The starting design is a 79-residue minibinder that lays two helices against its target, a bacterial pleckstrin homology domain-containing protein from Humibacillus sp. DSM 29435.

Target sequence: MDRVGDVLTDDEDLVAIVATFQRLIAVTSRRLLLLEKSGDYSVIRNNQISSIEVSDGRGQEKFLKIYFGGGLSRTISVPGKRQATAIVSAAAR

Starting binder sequence: EEEEEEEEEEVIKEIIRIVKAFIKLLKKEMEDKDSKLSETNKENIIGVIQFIKNNYPGNKELRRLAKELQDILRKMLEQ

The two are predicted to dock like this:
Amino acid sequence: MDRVGDVLTDDEDLVAIVATFQRLIAVTSRRLLLLEKSGDYSVIRNNQISSIEVSDGRGQEKFLKIYFGGGLSRTISVPGKRQATAIVSAAAR
Amino acid sequence: EEEEEEEEEEVIKEIIRIVKAFIKLLKKEMEDKDSKLSETNKENIIGVIQFIKNNYPGNKELRRLAKELQDILRKMLEQ
């Protein structure tokens, strides 16, 4: 409790970070974190990710459909190809 | 209510922790002079600064971290 909500452990390194107007997306050595303006966040452990599909959105926007455990998936958007590649590469590590 | 405030504070603490981890990563990379990572990180720095300013303009700690990121970005551009 007094660890001030320590989500990142001592042996957990940040690998990639992407921010949009409304959302902060972080991939660490252990987890993918989705942090939203609403105060909610989602955590997907890297070892639970089975695949990530990349598709085109509006303009240069890309959608990442993240498949994890039991046929579940989560779709997020990022502003461009470079950001999508960074997240996919970080999660594959 | 108090329960909602505690959850929002926990998310803000998490964001602060992640941004601090990002700053630590950036300082380490500046020491190593990896130009490939430097270009991608410039875009990410700008994005994180804008995220903080747009969503948490009243948070003193996040404003301080955003200023630190701005200083890092300036140094990277001077290289």

The binder's helix 1 covers a largely nonpolar patch that includes target Leu14, Leu33, Leu35 and Tyr41. Helix 2 runs from target Arg82 past Ile17 to the loop around Phe21. All structures and outcomes here are computed, with none measured in a laboratory. Each trial changes the baseline, the best binder so far.

## Trial 1

Q: Leu25 grazes target Leu14, while Asn44 rests on target Ile17 and hydrogen-bonds to its backbone. Is there any predicted binding benefit from L25R/N44R?

A: No predicted benefit, and no harm. Arg25 bonds to the backbone of target Leu14, while Arg44 still rests on Ile17 but loses its bond. Gain and loss may cancel.

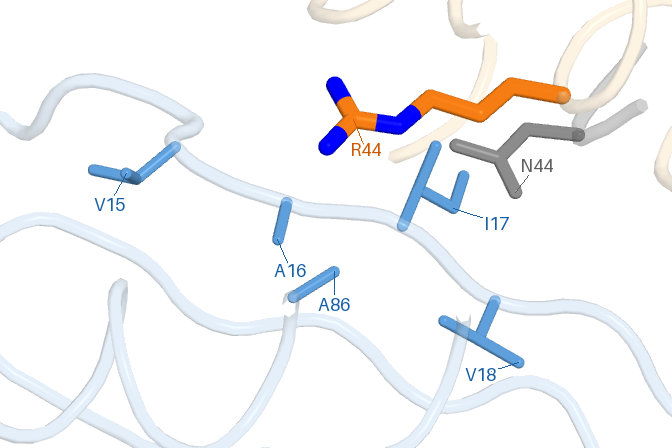
N44R near target Ile17 and Val18, with the old side chain gray, the new one orange and target residues blue. Throughout, dashed lines are the polar contacts of just the one model drawn; the text follows the consensus of the predictions, so the two can differ.

## Trial 2

Q: Glu43 forms a salt bridge with target Arg82 and a hydrogen bond with Gln83. Asn44 holds target Ile17, and loop residue Tyr56 brushes target Glu36 and Lys37. Is E43P/N44D/Y56K expected to bind less well?

A: Yes, much weaker binding is predicted. Asp44 takes over the salt bridge, but the links to target Gln83 and Ile17 disappear, and Lys56 finds no steady partner. Proline, lacking a backbone NH, may also disturb helix 2.

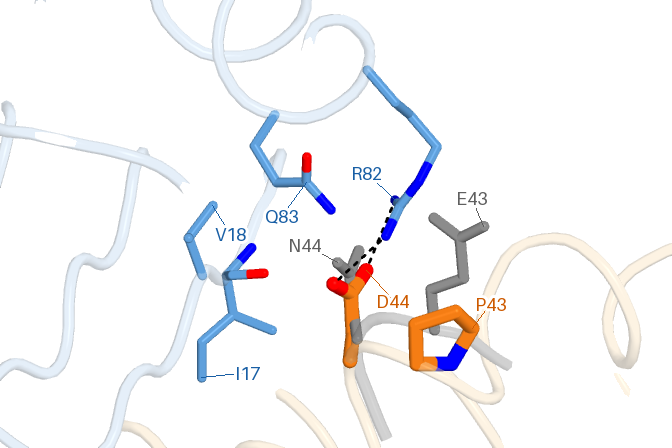
N44D and E43P with target Ile17, Arg82 and Gln83.

## Trial 3

Q: In helix 1, Glu10 has no steady partner, and Ile18 nestles against target Ala26, Leu33 and Leu35. What happens to modelled binding with E10T/I18R?

A: It decreases. Thr10 is also unengaged, Arg18 loses target Leu35, and binder Asn44 and Val48 stop packing against target Ile17. A charge in this nonpolar patch is the likely cost.

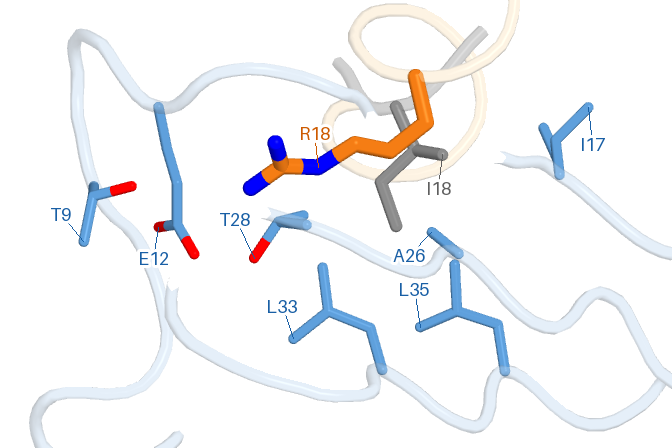
I18R among target Ile17, Ala26, Leu33 and Leu35.

## Trial 4

Q: In helix 1, Glu14 lies against target Val7, and Phe22 against target Leu14 and Ile17. Should E14M/F22L be avoided?

A: No, it greatly boosts predicted binding and becomes the baseline. Met14 reaches target Val4, Leu35 and Tyr41, while Leu22 keeps the phenylalanine's partners. Replacing a charge with a flexible nonpolar chain plausibly suits this greasy surface, though neither change is tested alone.

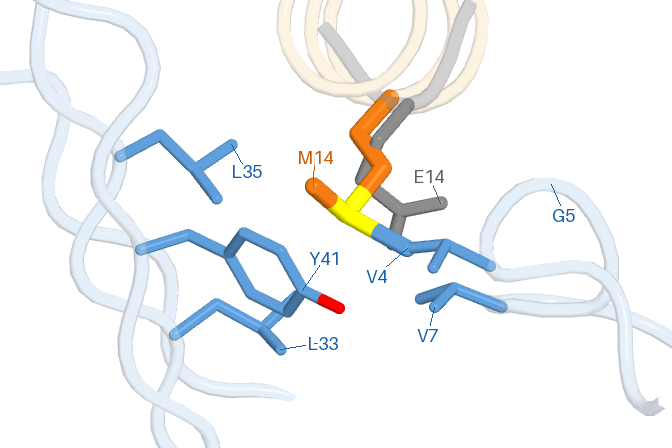
E14M with target Val4, Val7, Leu35 and Tyr41.

## Trial 5

Q: Arg17 hydrogen-bonds to the backbone of target Gly5, and Leu25 skims target Leu14. True or false: R17K/L25M strengthens predicted binding.

A: False; it is essentially unchanged. Lys17 bonds to the backbone of target Gly5 and Val7, apparently standing in for arginine, and Met25 remains peripheral.

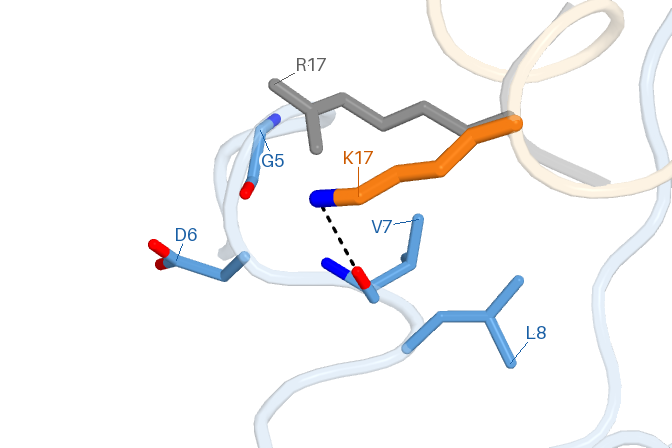
R17K beside target Gly5, Val7 and Leu8.

## Trial 6

Q: Glu7 in helix 1 sits near the like charge of target Asp40, and Glu43 engages target Arg82 and Gln83. Does E7A/E43D bring any computed binding benefit?

A: Neither benefit nor harm is predicted. Ala7 removes the repulsion and touches target Gly39. The shorter Asp43 keeps the salt bridge but loses Gln83, perhaps offsetting that relief.

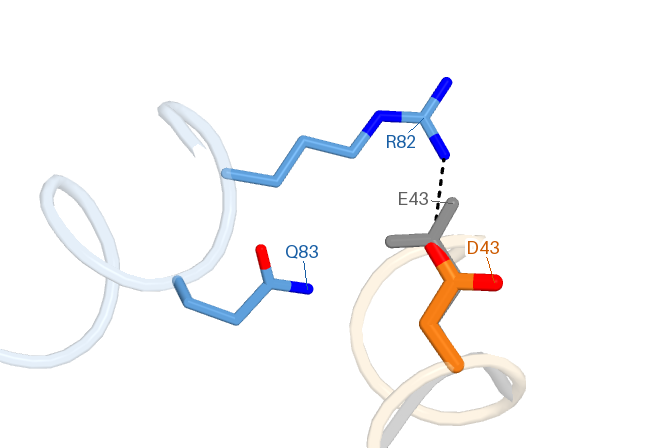
E43D with target Arg82 and Gln83.

## Trial 7

Q: Arg17 bonds to target Gly5, while Leu25 and Glu39 only graze target Leu14 and Arg82, respectively. Is weaker binding predicted for R17K/L25M/E39D?

A: No, comparable binding is expected. Met25 and Asp39 stay marginal. This time Lys17 merely brushes target Val7 and Leu8, suggesting that its bonds in trial 5 are dispensable.

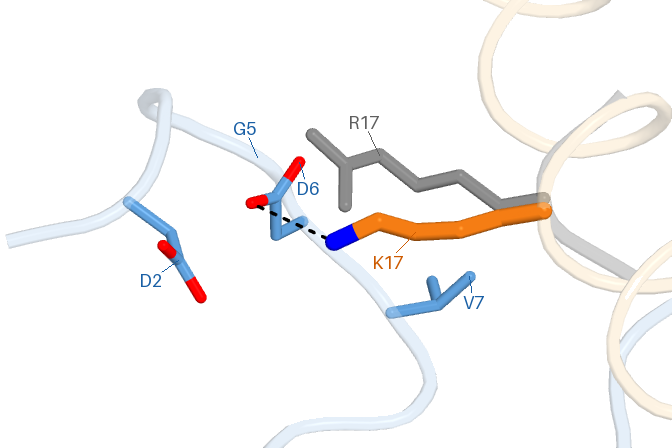
R17K near target Gly5, Asp6 and Val7.

## Trial 8

Q: Ala21 in helix 1 meets target Leu14, and Phe51 in helix 2 spreads over target Ala19, Gln22, Arg23 and Leu24. What does A21V/F51K do to modelled binding?

A: Predicted binding falls sharply. The variant cannot be placed reliably on the target, so its contacts are unknown. Lysine may be a poor substitute for the broad ring, and valine may crowd a tight spot.

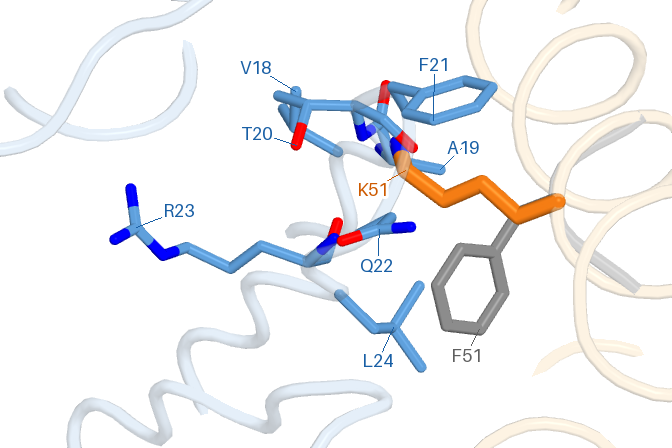
F51K, laid onto the earlier design's pose, with target Ala19, Gln22, Arg23 and Leu24.

## Trial 9

Q: In helix 2, Asn44 bonds to the backbone of target Ile17. Asn55 bonds to that of target Phe21 and touches Gln22 and Lys37. Should N44G/N55H be avoided?

A: Yes, predicted binding drops. His55 preserves the bond to Phe21, but Gly44 loses contact, and binder Phe51 slips off target Ala19 and Gln22. Glycine's flexibility may loosen the helix.

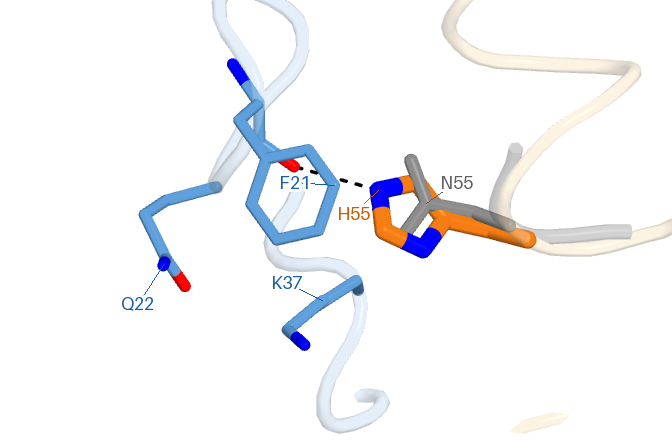
N55H with target Phe21, Gln22 and Lys37.

## Trial 10

Q: Glu7 lies near target Asp40, and Tyr56 lightly touches target Glu36 and Lys37. True or false: E7D/Y56H improves modelled binding.

A: False; it is predicted to weaken. Asp7 only skims target Gly39, His56 has no steady partner, and binder Asn55 leaves target Gln22. These small shifts do not clearly explain the decline.

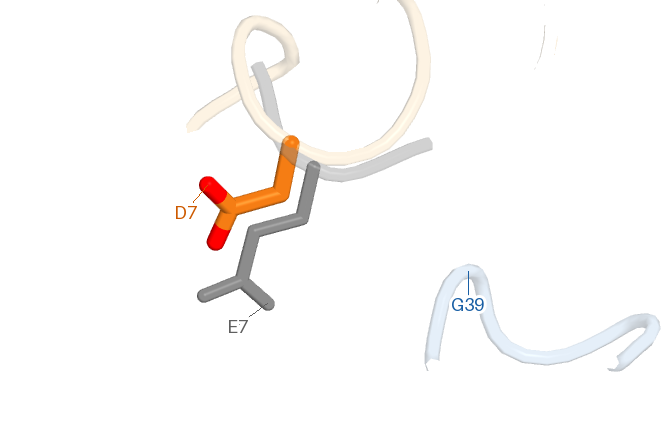
E7D beside target Gly39.

## Trial 11

Q: In helix 1, Glu7 is near target Asp40, Glu8 brushes target Lys37 and Gly39, and Ile15 rests on target Leu24 and Leu35. Any benefit from E7M/E8S/I15R?

A: None; it is a predicted liability. Met7 touches target Gly39, and Ser8 disengages. Arg15 bonds to the backbone of target Glu36 but gives up Leu24, and neighbouring binder residues lose packing. Arginine probably fits poorly between the leucines.

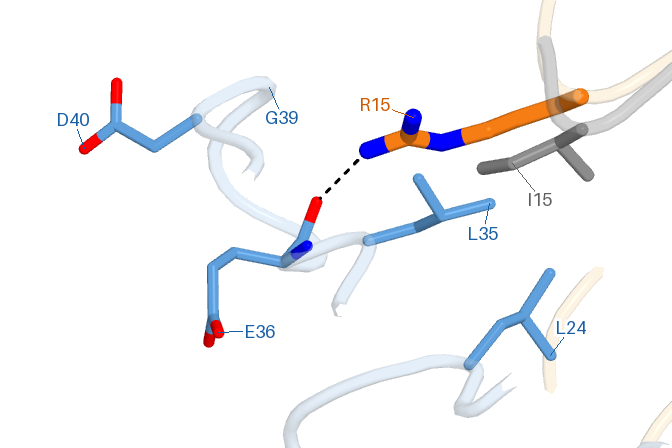
I15R with target Leu24, Leu35 and Glu36.

## Trial 12

Q: Val11 sits against target Gly39 and Tyr41, and Leu22 against target Leu14 and Ile17. Is V11L/L22P predicted to bind less well?

A: Yes, far weaker binding is expected. Leu11 trades target Tyr41 for Leu35. Pro22 keeps its partners, but binder Ile18 shifts off target Ile17 and Ala26. Proline probably distorts helix 1, although the larger leucine may contribute.

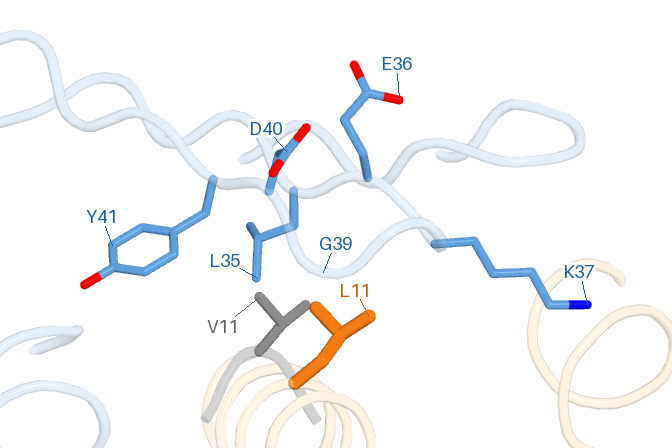
V11L among target Leu35, Gly39 and Tyr41.

## Trial 13

Q: Lys13 has no steady partner, Ile15 contacts target Leu24 and Leu35, and Asn54 grazes target Phe21. What happens with K13M/I15L/N54D?

A: Modelled binding decreases steeply. Met13 and Asp54 add no contact, Leu15 loses target Leu24, and binder Asn55 loses its bond to Phe21. Isoleucine's shape may matter, or the new charge may unsettle the end of helix 2.

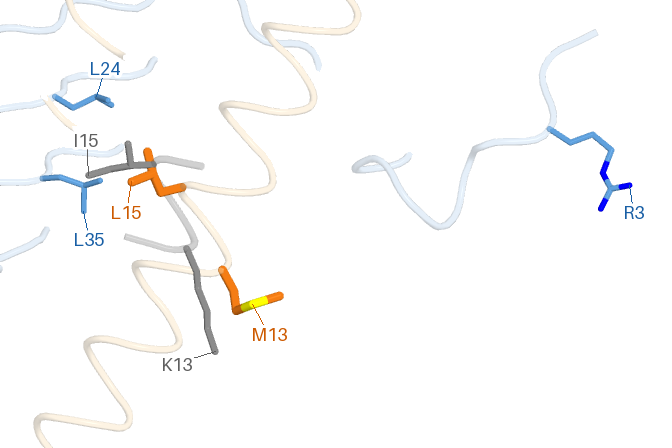
I15L and K13M with target Arg3, Leu24 and Leu35.

## Trial 14

Q: Asn54 brushes target Phe21, and Asn55 bonds to that residue's backbone. Should N54D/N55D be avoided?

A: Yes, predicted binding drops greatly. Asp54 loses contact, and Asp55 gains a salt bridge with target Lys37 but forfeits the backbone bond. Aspartate's side chain cannot donate a hydrogen bond, a likely reason, though Asp54 is also shared with trial 13.

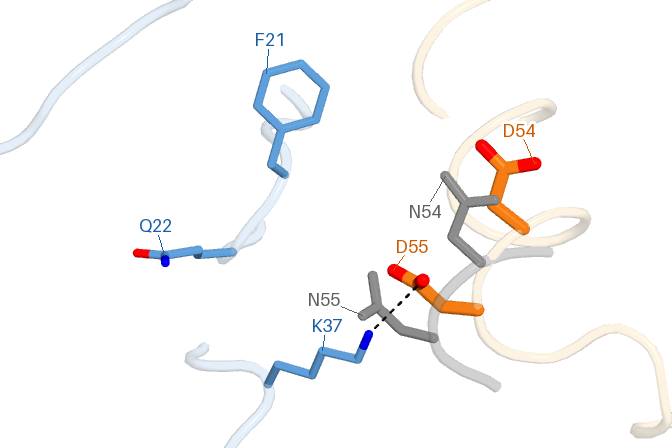
N55D and N54D with target Phe21, Gln22 and Lys37.

## Trial 15

Q: Glu8 skims target Lys37 and Gly39, and Phe51 covers target Ala19, Gln22, Arg23 and Leu24. True or false: E8T/F51W strengthens computed binding.

A: False; weaker binding is predicted. Thr8 stays marginal. Trp51 bonds to the backbone of target Thr20 but leaves Gln22, while binder Asn55 loses its Phe21 bond and Ile15 loses target Leu35. The larger ring seems to displace its neighbours.

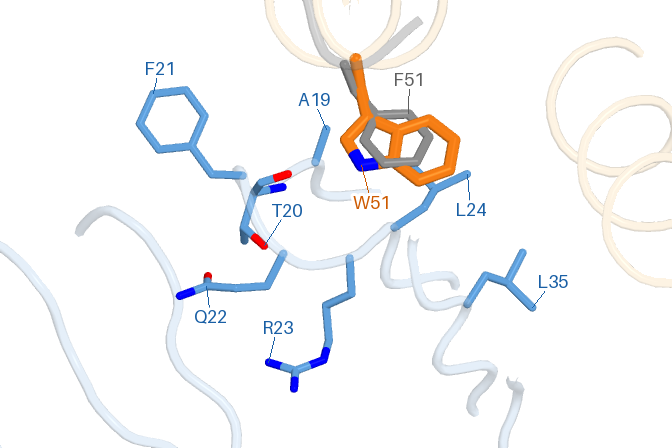
F51W with target Ala19, Thr20, Arg23 and Leu24.

## Trial 16

Q: Glu8 grazes target Lys37 and Gly39, Glu10 now rests on target Val4, and Asn55 bonds to target Phe21. Is a binding benefit expected from E8N/E10P/N55H?

A: No benefit or harm is predicted. Asn8 disengages, Pro10 brushes target Tyr41, and His55 again keeps the backbone bond. That tolerance points toward Gly44 as the problem in trial 9. Proline may cost less here, nearer the start of the helix.

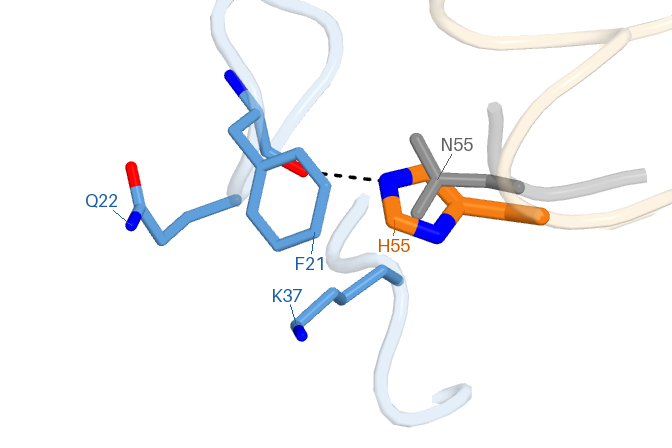
N55H beside target Phe21, Gln22 and Lys37.

## Trial 17

Q: Glu7 sits near target Asp40, Glu8 skims target Lys37 and Gly39, and Glu10 touches target Val4. Is weaker binding expected from E7K/E8H/E10K?

A: No; better binding is predicted, and this becomes the baseline. Lys7 forms a salt bridge with target Asp40, His8 bonds to the backbone of target Lys37 and Ser38, and Lys10 bonds to target Tyr41. Turning repulsion into attraction probably helps, but the credit cannot be divided.

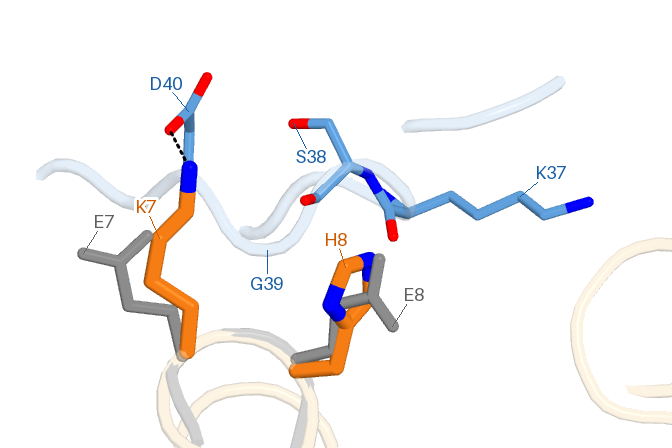
E8H and E7K with target Lys37, Ser38, Gly39 and Asp40.

## Trial 18

Q: Glu4 brushes target Ser38, Lys10 bonds to target Tyr41, and Asn44 to the backbone of target Ile17. What does E4Q/K10L/N44Q do to modelled binding?

A: Predicted binding stays put. Gln4 bonds to the backbone of target Ser38. Leu10 lies against target Val4 and Tyr41, and Gln44 against Ile17, so packing may compensate for the bonds they lose.

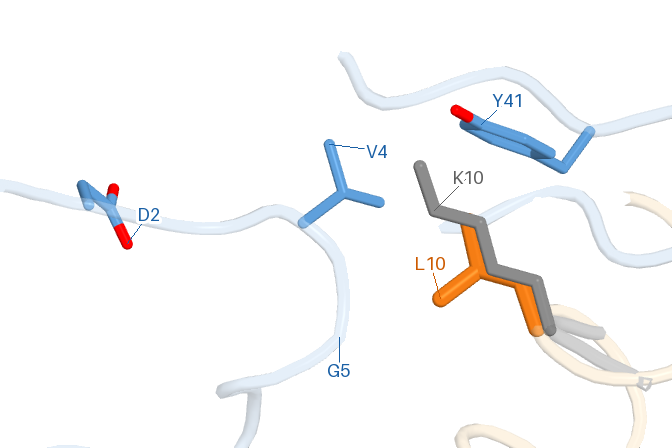
K10L with target Val4, Gly5 and Tyr41.

## What this target wants

The best design comes from trial 17 and carries E7K/E8H/E10K/E14M/F22L. It is predicted to bind far better than the starting design, with a confidently modelled interface.

Final binder sequence: EEEEEEKHEKVIKMIIRIVKALIKLLKKEMEDKDSKLSETNKENIIGVIQFIKNNYPGNKELRRLAKELQDILRKMLEQ

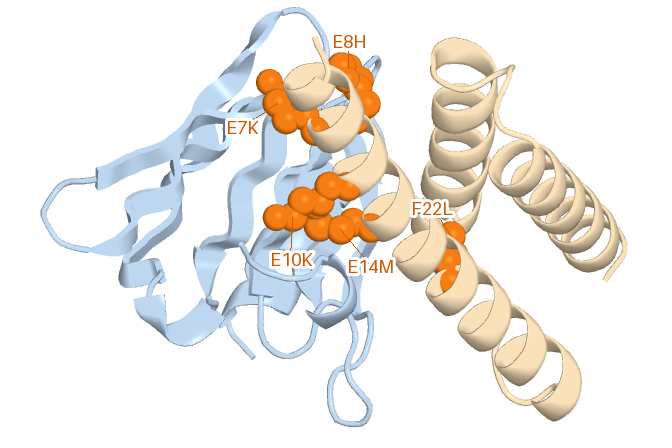
The final complex, with the target pale blue, the binder pale orange and side chains that differ from the start as orange spheres.

The predictions favor a nonpolar face on helix 1, made of binder Val11, Met14, Ile15, Ile18, Ala21 and Leu22, over the target's leucines, Ile17 and Tyr41. At its edge they favor a positive charge at position 7, opposite target Asp40, and a hydrogen-bonding residue at 8. Position 10 accepts lysine or leucine against target Tyr41.

On helix 2, they favor an acid at 43 for target Arg82, a side chain at 44 that reaches target Ile17, phenylalanine at 51, and asparagine or histidine at 55 for the backbone of target Phe21.

Because the changes come in groups, the cautions are inferences. The predictions disfavor arginine at 15 or 18, lysine or tryptophan at 51, aspartate at 54 or 55, proline at 22 or 43, and glycine at 44. A new polar contact does not appear to repay the loss of close packing or of the bond to target Phe21.